Target, a plant leucine-rich repeat protein from the Cupressales: MAASTPSTWIFVYSLVAGFVIGNLLSTPCHANEEGDALIDVKNMMHDPQNVLQSWDPSLVDPCTWFRITCDNNGRVTRIDLALSGLSGTLSPRIGDLPNLQYLHLFRNSLSGNLPTSLGKLKNLIALTVNGNKFSGNIPTSITQLSHLRFLDLSDNQLSGPVPTGGSLSRFGYDR

Starting binder, a nanobody: QVQLQESGGGLVQPGGSLRLSCAASGTFFIILLMGWYRQAPGKERELVASINYRDRTKYAESVEGRFTISRDNVKNTLYLQMNSLKPEDTAMYYCRDIVDDSWGQGTQVTVSS

A model of the two together, with the target as the first chain:
Amino acid sequence: MAASTPSTWIFVYSLVAGFVIGNLLSTPCHANEEGDALIDVKNMMHDPQNVLQSWDPSLVDPCTWFRITCDNNGRVTRIDLALSGLSGTLSPRIGDLPNLQYLHLFRNSLSGNLPTSLGKLKNLIALTVNGNKFSGNIPTSITQLSHLRFLDLSDNQLSGPVPTGGSLSRFGYDR
Amino acid sequence: QVQLQESGGGLVQPGGSLRLSCAASGTFFIILLMGWYRQAPGKERELVASINYRDRTKYAESVEGRFTISRDNVKNTLYLQMNSLKPEDTAMYYCRDIVDDSWGQGTQVTVSS
Repeated sequence: MAASTPSTWIFVYSLVAGFVIGNLLSTPCHANEEGDALIDVKNMMHDPQNVLQSWDPSLVDPCTWFRITCDNNGRVTRIDLALSGLSGTLSPRIGDLPNLQYLHLFRNSLSGNLPTSLGKLKNLIALTVNGNKFSGNIPTSITQLSHLRFLDLSDNQLSGPVPTGGSLSRFGYDR
Repeated sequence: QVQLQESGGGLVQPGGSLRLSCAASGTFFIILLMGWYRQAPGKERELVASINYRDRTKYAESVEGRFTISRDNVKNTLYLQMNSLKPEDTAMYYCRDIVDDSWGQGTQVTVSS
């Protein structure tokens, strides 16, 4: 705590208290919007095997969470949750992971619609959701994924046309 | 992040057989689509065979019936059994994780005339 002049006292106390309180209460916006998105994804699922137990906002870095892989800049690039006993639904906030390249959810019991926000995953290379209980139409926004090279939607309750445009025409896909 | 290492190449007489192996390693290794490619001197690299994680395979017409691609998920290893080898099969053979676009260093196969 520093004090020097009447005006500085008020400002210094506000700055010092603001820095201390700010660092505890109003810390500069956490760079990890991806951690917040992943917690929303966790909260919309039922996880009897506790695969997501380490997904905890009190932990500093989602890159340390089980089944999460990041690049050298600390951005999430992979989510590997295949064969994990998960049920519930896939949160639309999955689309808030702009560097995500690999999303593996196959052989779970996830239900509800595939979120249209999957089309926001501009860097996605592979999406595997086969062997779940997803329903509704396949989102046409998936055709916006110019880097997508592997797509497996099979063994679900999905309806509607299979997306065939863009990068998928080069490698094919399973439905 | 996938590391690929080929082995099993060598010199063989026409009509002979070789078995190529490709060991895969890395932090997370999920093989969605793997392939063997080959490049003969002065030619472009071409796909020889591919296999996906559901064991669906594809073969180049020039090798169908003679070559067999397979994988061992326990060992994280991709194989190419090459039978009835011909001089035109002489090439550097490369393993590729097609989805990740990762390549091995290659192994030479030479079928002597």

The site spans target strands bearing R78, D80, Y102, H104, T128, F150 and D152, and loops bearing R67, L83, F106, R107 and N130. Both chains are numbered sequentially, without an antibody numbering scheme. However plausible they look, all structures and binding effects here are computed, not measured. Each variant is compared with the template, the best design so far.

Q: The first variant changes binder N to G at position 52 and R to F at 56 in CDR2, and V to S at 99 in CDR3. N52 grazes target D174, R56 forms a salt bridge with it, and V99 contacts target F150 and R149. Is predicted binding preserved, improved or reduced?

A: Reduced, and no reliable pose emerges. Losing a charge pair and a hydrophobic contact could both matter, but their effects cannot be separated.

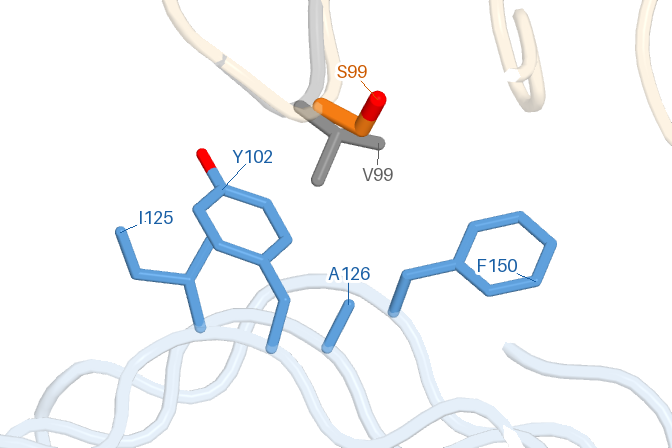
V to S at position 99, overlaid on the template pose near target Y102 and F150, with the old side chain gray, the new one orange and target residues blue. Only one of the repeated predictions is pictured each time, with dashes for its possible hydrogen bonds; the discussion ignores those that don't recur across predictions.

Q: Binder Y53 hydrogen-bonds to target N130 and D152, V99 rests on target F150, and D101 brushes target R149. Do Y to L at position 53, V to T at 99 and D to L at 101 make the association less stable?

A: Yes, it is predicted to be less stable, and the pose is uncertain. Leucine cannot replace tyrosine's hydrogen bonds, which may contribute.

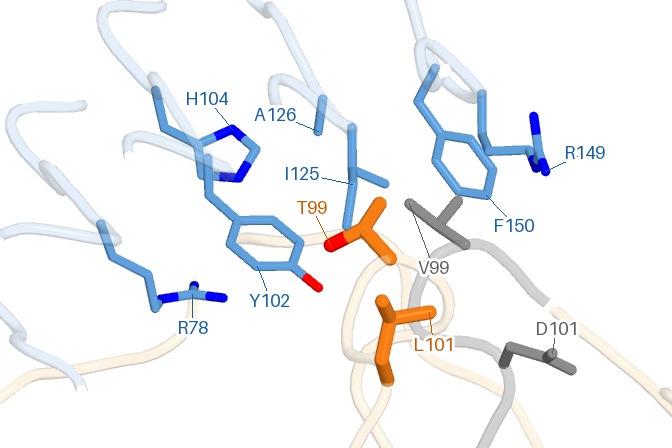
V to T at position 99 and D to L at 101, near target R149 and F150.

Q: Consider N to D at position 52 alone, where the binder only grazes target D174. Is it worthwhile?

A: Probably, yes. A gain in binding is predicted, and this becomes the template. D52 has no lasting target contact, but binder F29 now meets target R78 and binder L32 meets target T128, so the benefit seems indirect.

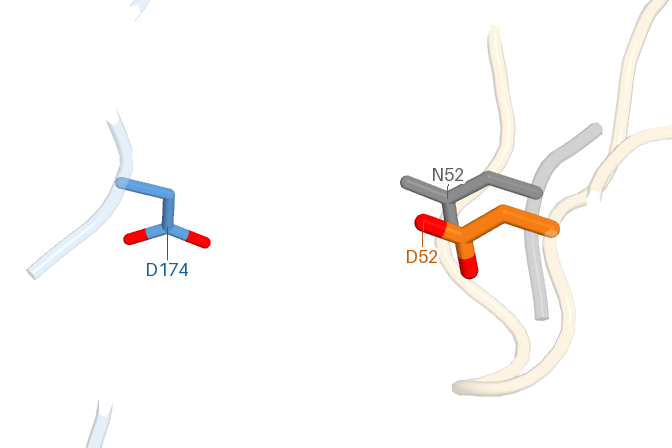
N to D at position 52, near target D174.

Q: In CDR1, T27 has no stable contact and L32 lies against target H104, T128 and F150. Binder R54 forms salt bridges with target D152 and D155. Is binding impaired by T to N at position 27, L to Y at 32 and R to Y at 54?

A: Not at all; predicted binding is enhanced, and all three carry forward. In a shifted pose, Y32 sits against target F106 and T128 and hydrogen-bonds to target D152, while Y54 bonds to target N130. Binder D100 gains a salt bridge with target R78. Tyrosine's ring and hydroxyl plausibly suit the mixed surface at position 32, though no substitution is isolated.

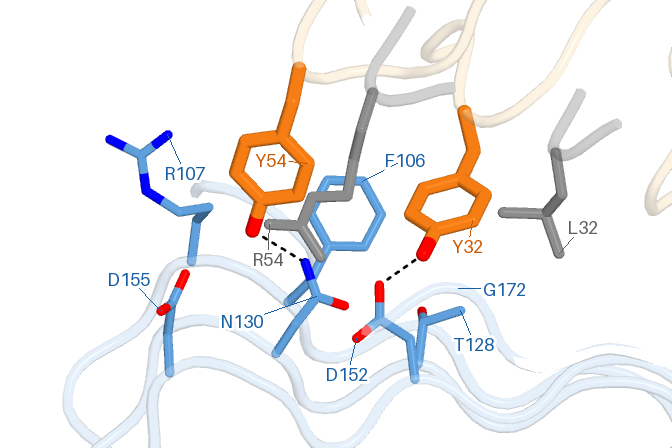
L to Y at position 32 and R to Y at 54, near target F106, N130 and D152.

Q: Binder I30 nestles against target A82, L83 and F106, Y54 bonds to target N130, and D100 pairs with target R78. With I to T at position 30, Y to W at 54 and D to A at 100, does the variant hold on as well?

A: No, it is predicted to hold on far less well and has no dependable pose. Reduced hydrophobic packing and the missing salt bridge are plausible causes.

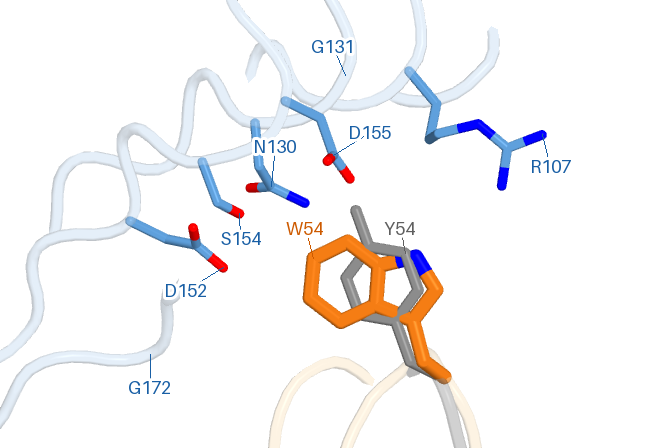
Y to W at position 54, overlaid on the template pose near target N130 and D155.

Q: Binder F29 has no persistent contact, and V99 leans on target F150. Is binding preserved, improved or reduced by F to A at position 29 and V to A at 99?

A: Preserved, by prediction, so the template stays. A29 skims target R67 and A82, and A99 still reaches target F150. Neither larger side chain appears essential.

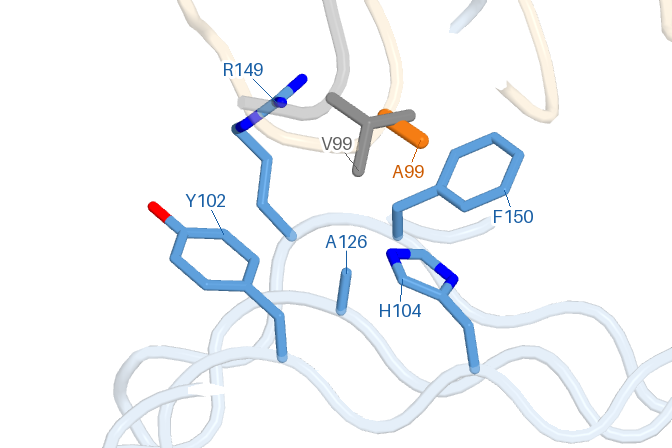
V to A at position 99, near target Y102 and F150.

Q: Binder F28 lies on target R67 and D80, Y32 bonds to target D152, and D100 pairs with target R78. Do F to M at position 28, Y to S at 32 and D to N at 100 destabilize the association?

A: Yes, the predicted association is much less stable, with no trustworthy pose. Two aromatic rings and a charge disappear together, so the cause is unresolved.

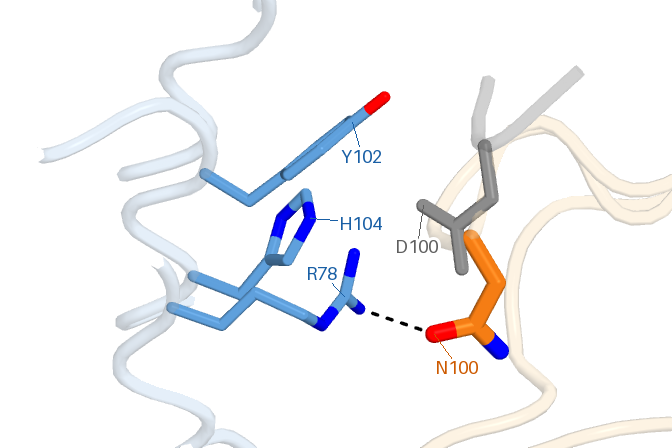
D to N at position 100, near target R78, Y102 and H104.

Q: Binder Y53 now rests on target L83, F106 and R107, and V99 on target F150. Are Y to E at position 53 and V to A at 99 worthwhile?

A: Probably not; binding is predicted to fall sharply, and the pose is unsettled. Alanine at 99 is tolerated in the earlier pairing, so suspicion falls on the glutamate.

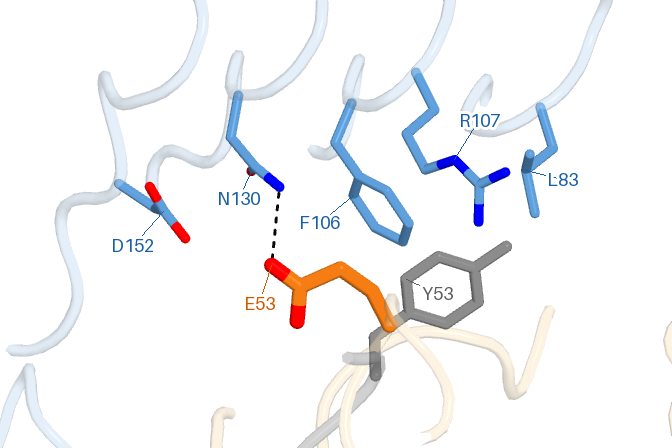
Y to E at position 53, near target F106, R107 and D152.

Q: Neither binder F29 nor D55 keeps a regular target contact. Is binding impaired by F to A at position 29 and D to G at 55?

A: Not at all; it is predicted to be greatly enhanced, and both enter the template. A29 lightly touches target R67, A82 and L83, while G55 stays out of contact. Binder F28 gains a backbone hydrogen bond to target R67, and Y53 takes over from Y54 in bonding to target N130. The earlier A29 variant shows no gain, hinting that glycine helps, perhaps by letting CDR2 relax, but neither substitution is tested alone.

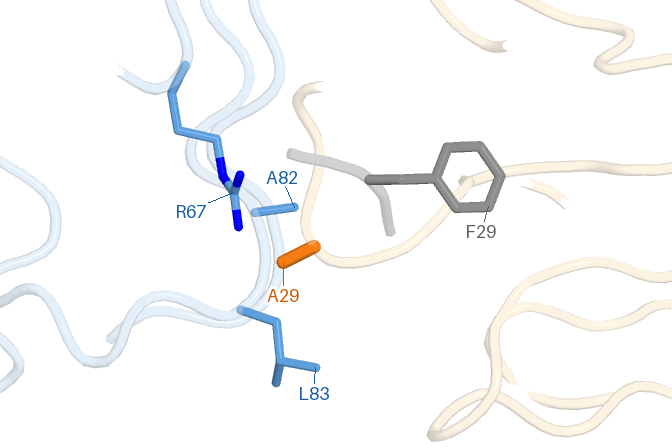
F to A at position 29, with the old binder overlaid on the new pose near target R67, A82 and L83.

Q: Binder Y53 lies against target F106 and R107 and bonds to target N130. With only Y to E at position 53, does the variant hold on as well?

A: No, its predicted hold is far weaker. E53 bonds to target N130 and, through backbone, to R107, but sits near the negative target D152. Binder N27 and F28 also lose bonds to target R67. Repulsion and lost ring packing likely contribute in this template.

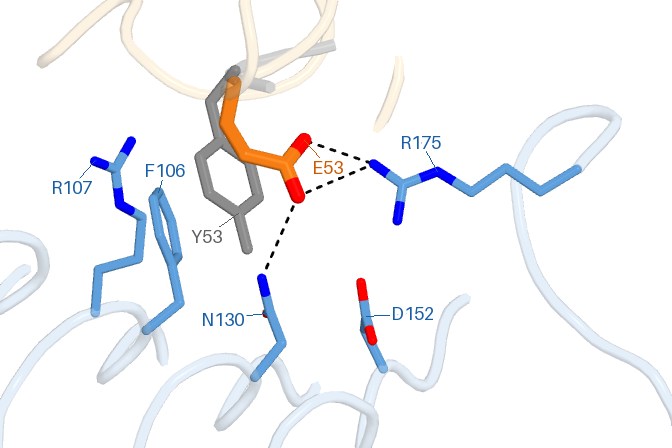
Y to E at position 53, near target R107, N130 and D152.

Q: Binder F28 contacts target R67 and D80, Y32 bonds to target D152, and L33 touches target Y173. Is binding preserved, improved or reduced by F to Y at position 28, Y to D at 32 and L to H at 33?

A: Greatly reduced, in the prediction. The pose shifts, with Y28 on target R67 and D80 and H33 on target F150. D32 puts a negative charge beside target D152, probably turning a hydrogen bond into a repulsion.

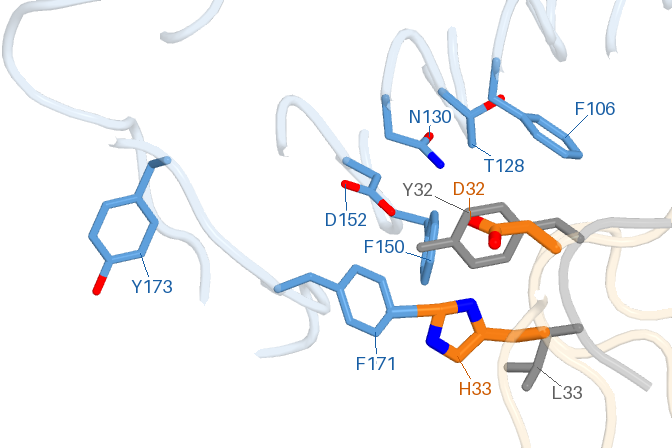
Y to D at position 32 and L to H at 33, near target F150, D152 and Y173.

Q: Binder Y54 bonds to target D155, I98 brushes target F150, and D100 engages target R78, Y102 and H104. Do Y to R at position 54, I to P at 98 and D to V at 100 make the association less stable?

A: Yes, far less stable by prediction, with no credible pose. Valine cannot make aspartate's polar contacts, and proline may distort CDR3.

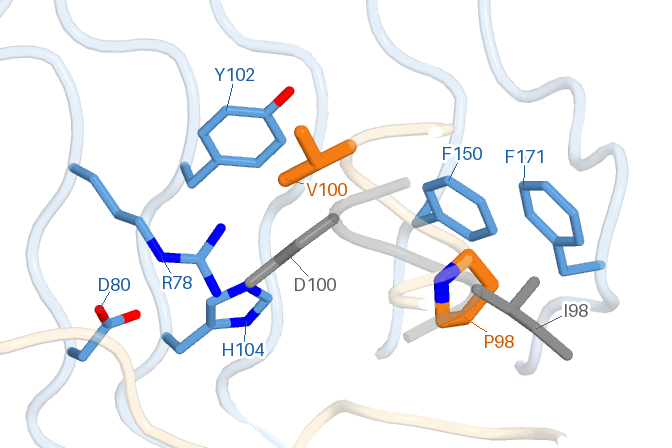
D to V at position 100 and I to P at 98, near target R78, H104 and F150.

Q: Binder N27 hydrogen-bonds to target R67 and I68, I30 sits on target L83 and F106, and D100 pairs with target R78. Are N to W at position 27, I to L at 30 and D to G at 100 worthwhile?

A: Probably not; a large drop in binding is predicted. In a shifted pose, W27 lies on target F66, R67 and D80, L30 keeps isoleucine's partners, and G100 hardly reaches target R78. The added bulk apparently cannot replace the lost hydrogen bonds and salt bridge.

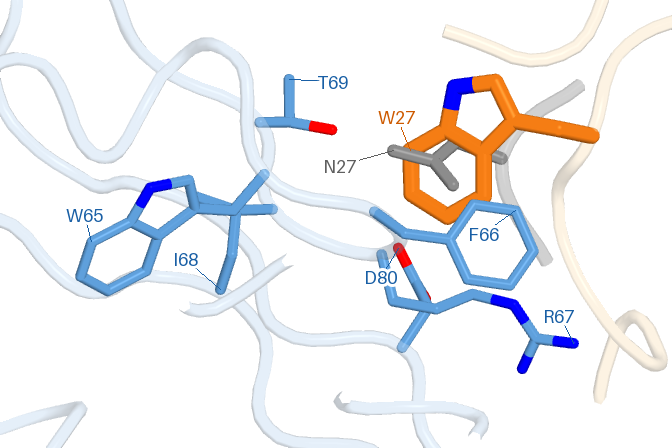
N to W at position 27, near target F66, R67 and D80.

Q: Binder Y32 contacts target F106, T128 and D152, and Y54 bonds to target D155. Is binding impaired by Y to Q at position 32 and Y to G at 54?

A: Yes, predicted binding is impaired. Q32 still touches target F106 and T128 and bonds to D152, but G54 loses contact. The cost may come from the smaller packing surface at 32, the missing bond at 54, or both.

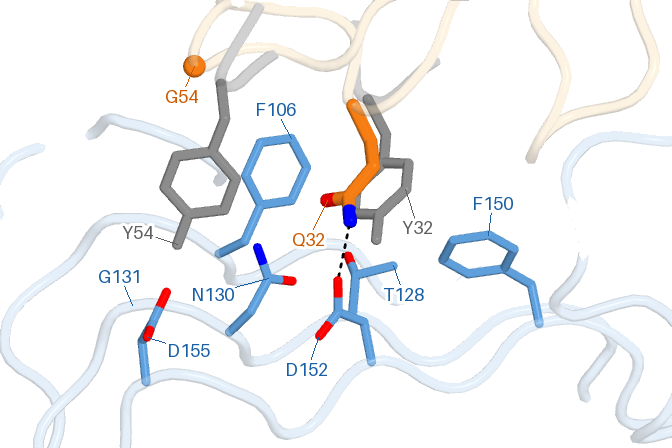
Y to Q at position 32 and Y to G at 54, near target F106, D152 and D155.

Q: Binder A29 skims target R67, A82 and L83, Y32 bonds to target D152, and Y53 to target N130. With A to I at position 29, Y to L at 32 and Y to E at 53, does the variant hold on as well?

A: No, the modelled hold is much weaker. I29 finds no stable partner, L32 touches target H104 and F106 without the hydrogen bond, and E53 again lies near target D152. Glutamate alone is costly in this template and may explain much of the loss.

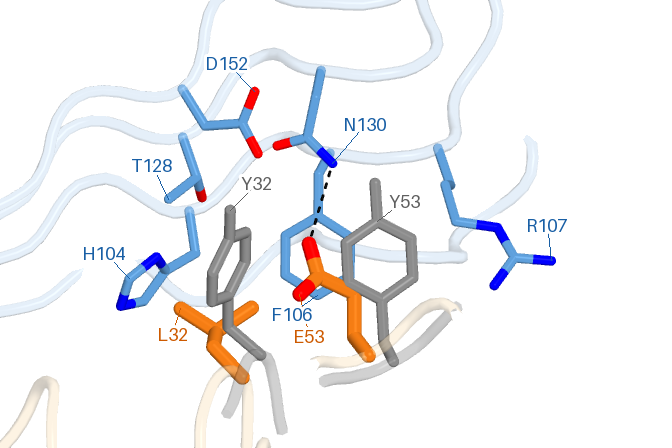
Y to L at position 32 and Y to E at 53, near target H104, F106 and D152.

Q: Binder D52 and R56 have no lasting target contacts, while Y53 meets target F106, R107 and N130. Is binding preserved, improved or reduced by D to T at position 52, Y to E at 53 and R to S at 56?

A: Improved, by prediction, and all three join the template. E53 now forms a salt bridge with target R107 and bonds to N130, without the close approach to target D152. T52 and S56 make no steady contacts. Since glutamate alone fares badly, these neighbours presumably change its setting: removing the adjacent acid or the competing arginine might let it turn toward target R107.

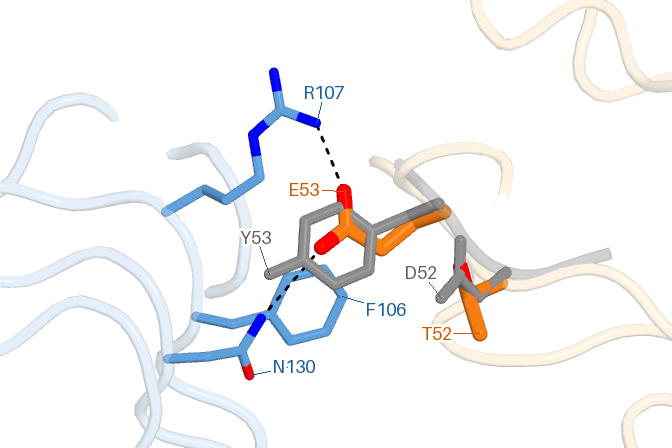
Y to E at position 53 and D to T at 52, near target F106, R107 and N130.

Q: Binder N27 bonds to target R67 and R78, and D100 engages target R78, Y102 and H104. Do N to S at position 27 and D to R at 100 destabilize the association?

A: Yes, predicted stability falls steeply, and no convincing pose remains. Arginine would face the like-charged target R78, and serine may be too short to reproduce asparagine's bonds.

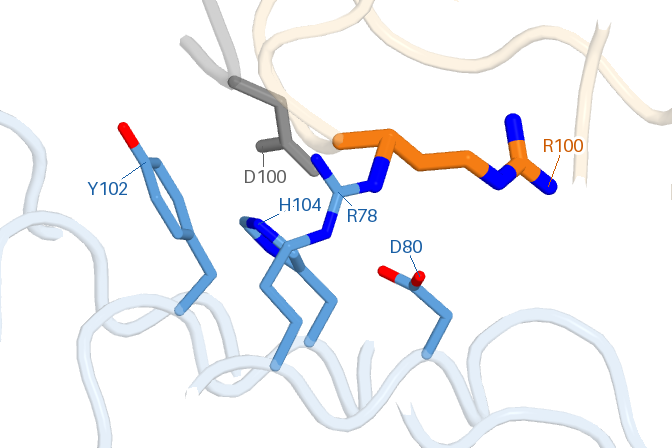
D to R at position 100, near target R78, D80 and H104.

The best design overall is the variant with T52, E53 and S56, which has a confidently modelled interface and is predicted to bind far better than the starting nanobody.

Its sequence is: QVQLQESGGGLVQPGGSLRLSCAASGNFAIIYLMGWYRQAPGKERELVASITEYGSTKYAESVEGRFTISRDNVKNTLYLQMNSLKPEDTAMYYCRDIVDDSWGQGTQVTVSS

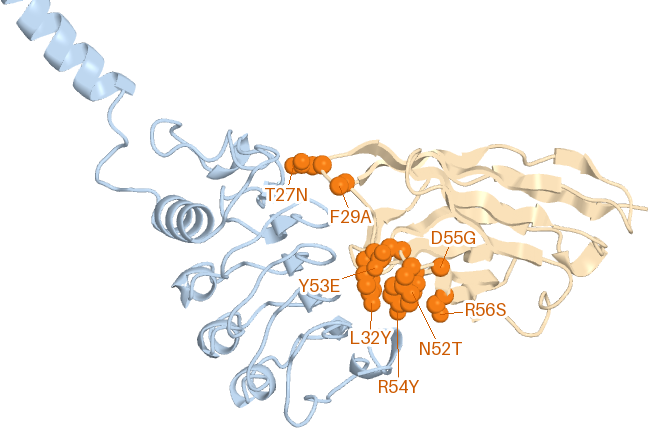
The final complex, with the target pale blue, the binder pale orange and side chains that differ from the start as orange spheres.

For this target, the predictions favor a CDR1 that combines hydrogen bonding with packing. Binder N27 and the backbone of F28 bond to target R67, hydrophobic I30 covers target L83 and F106, and Y32 offers a ring to target F106 and a hydroxyl to D152. In CDR3, they favor small or medium hydrophobic residues at 98 and 99 against target F150, and aspartate at 100 for target R78 and H104, despite the nearby target D80. Every variant replacing D100 fares far worse, though always with other substitutions present.

In CDR2, position 53 favors a side chain that reaches target R107 and N130: tyrosine, or glutamate when accompanied by T52 and S56. Small residues at 29 and 55 are favored together. The predictions argue against stripping the ring from position 32, neutralizing or reversing the charge at 100, and placing an acid close to target D152.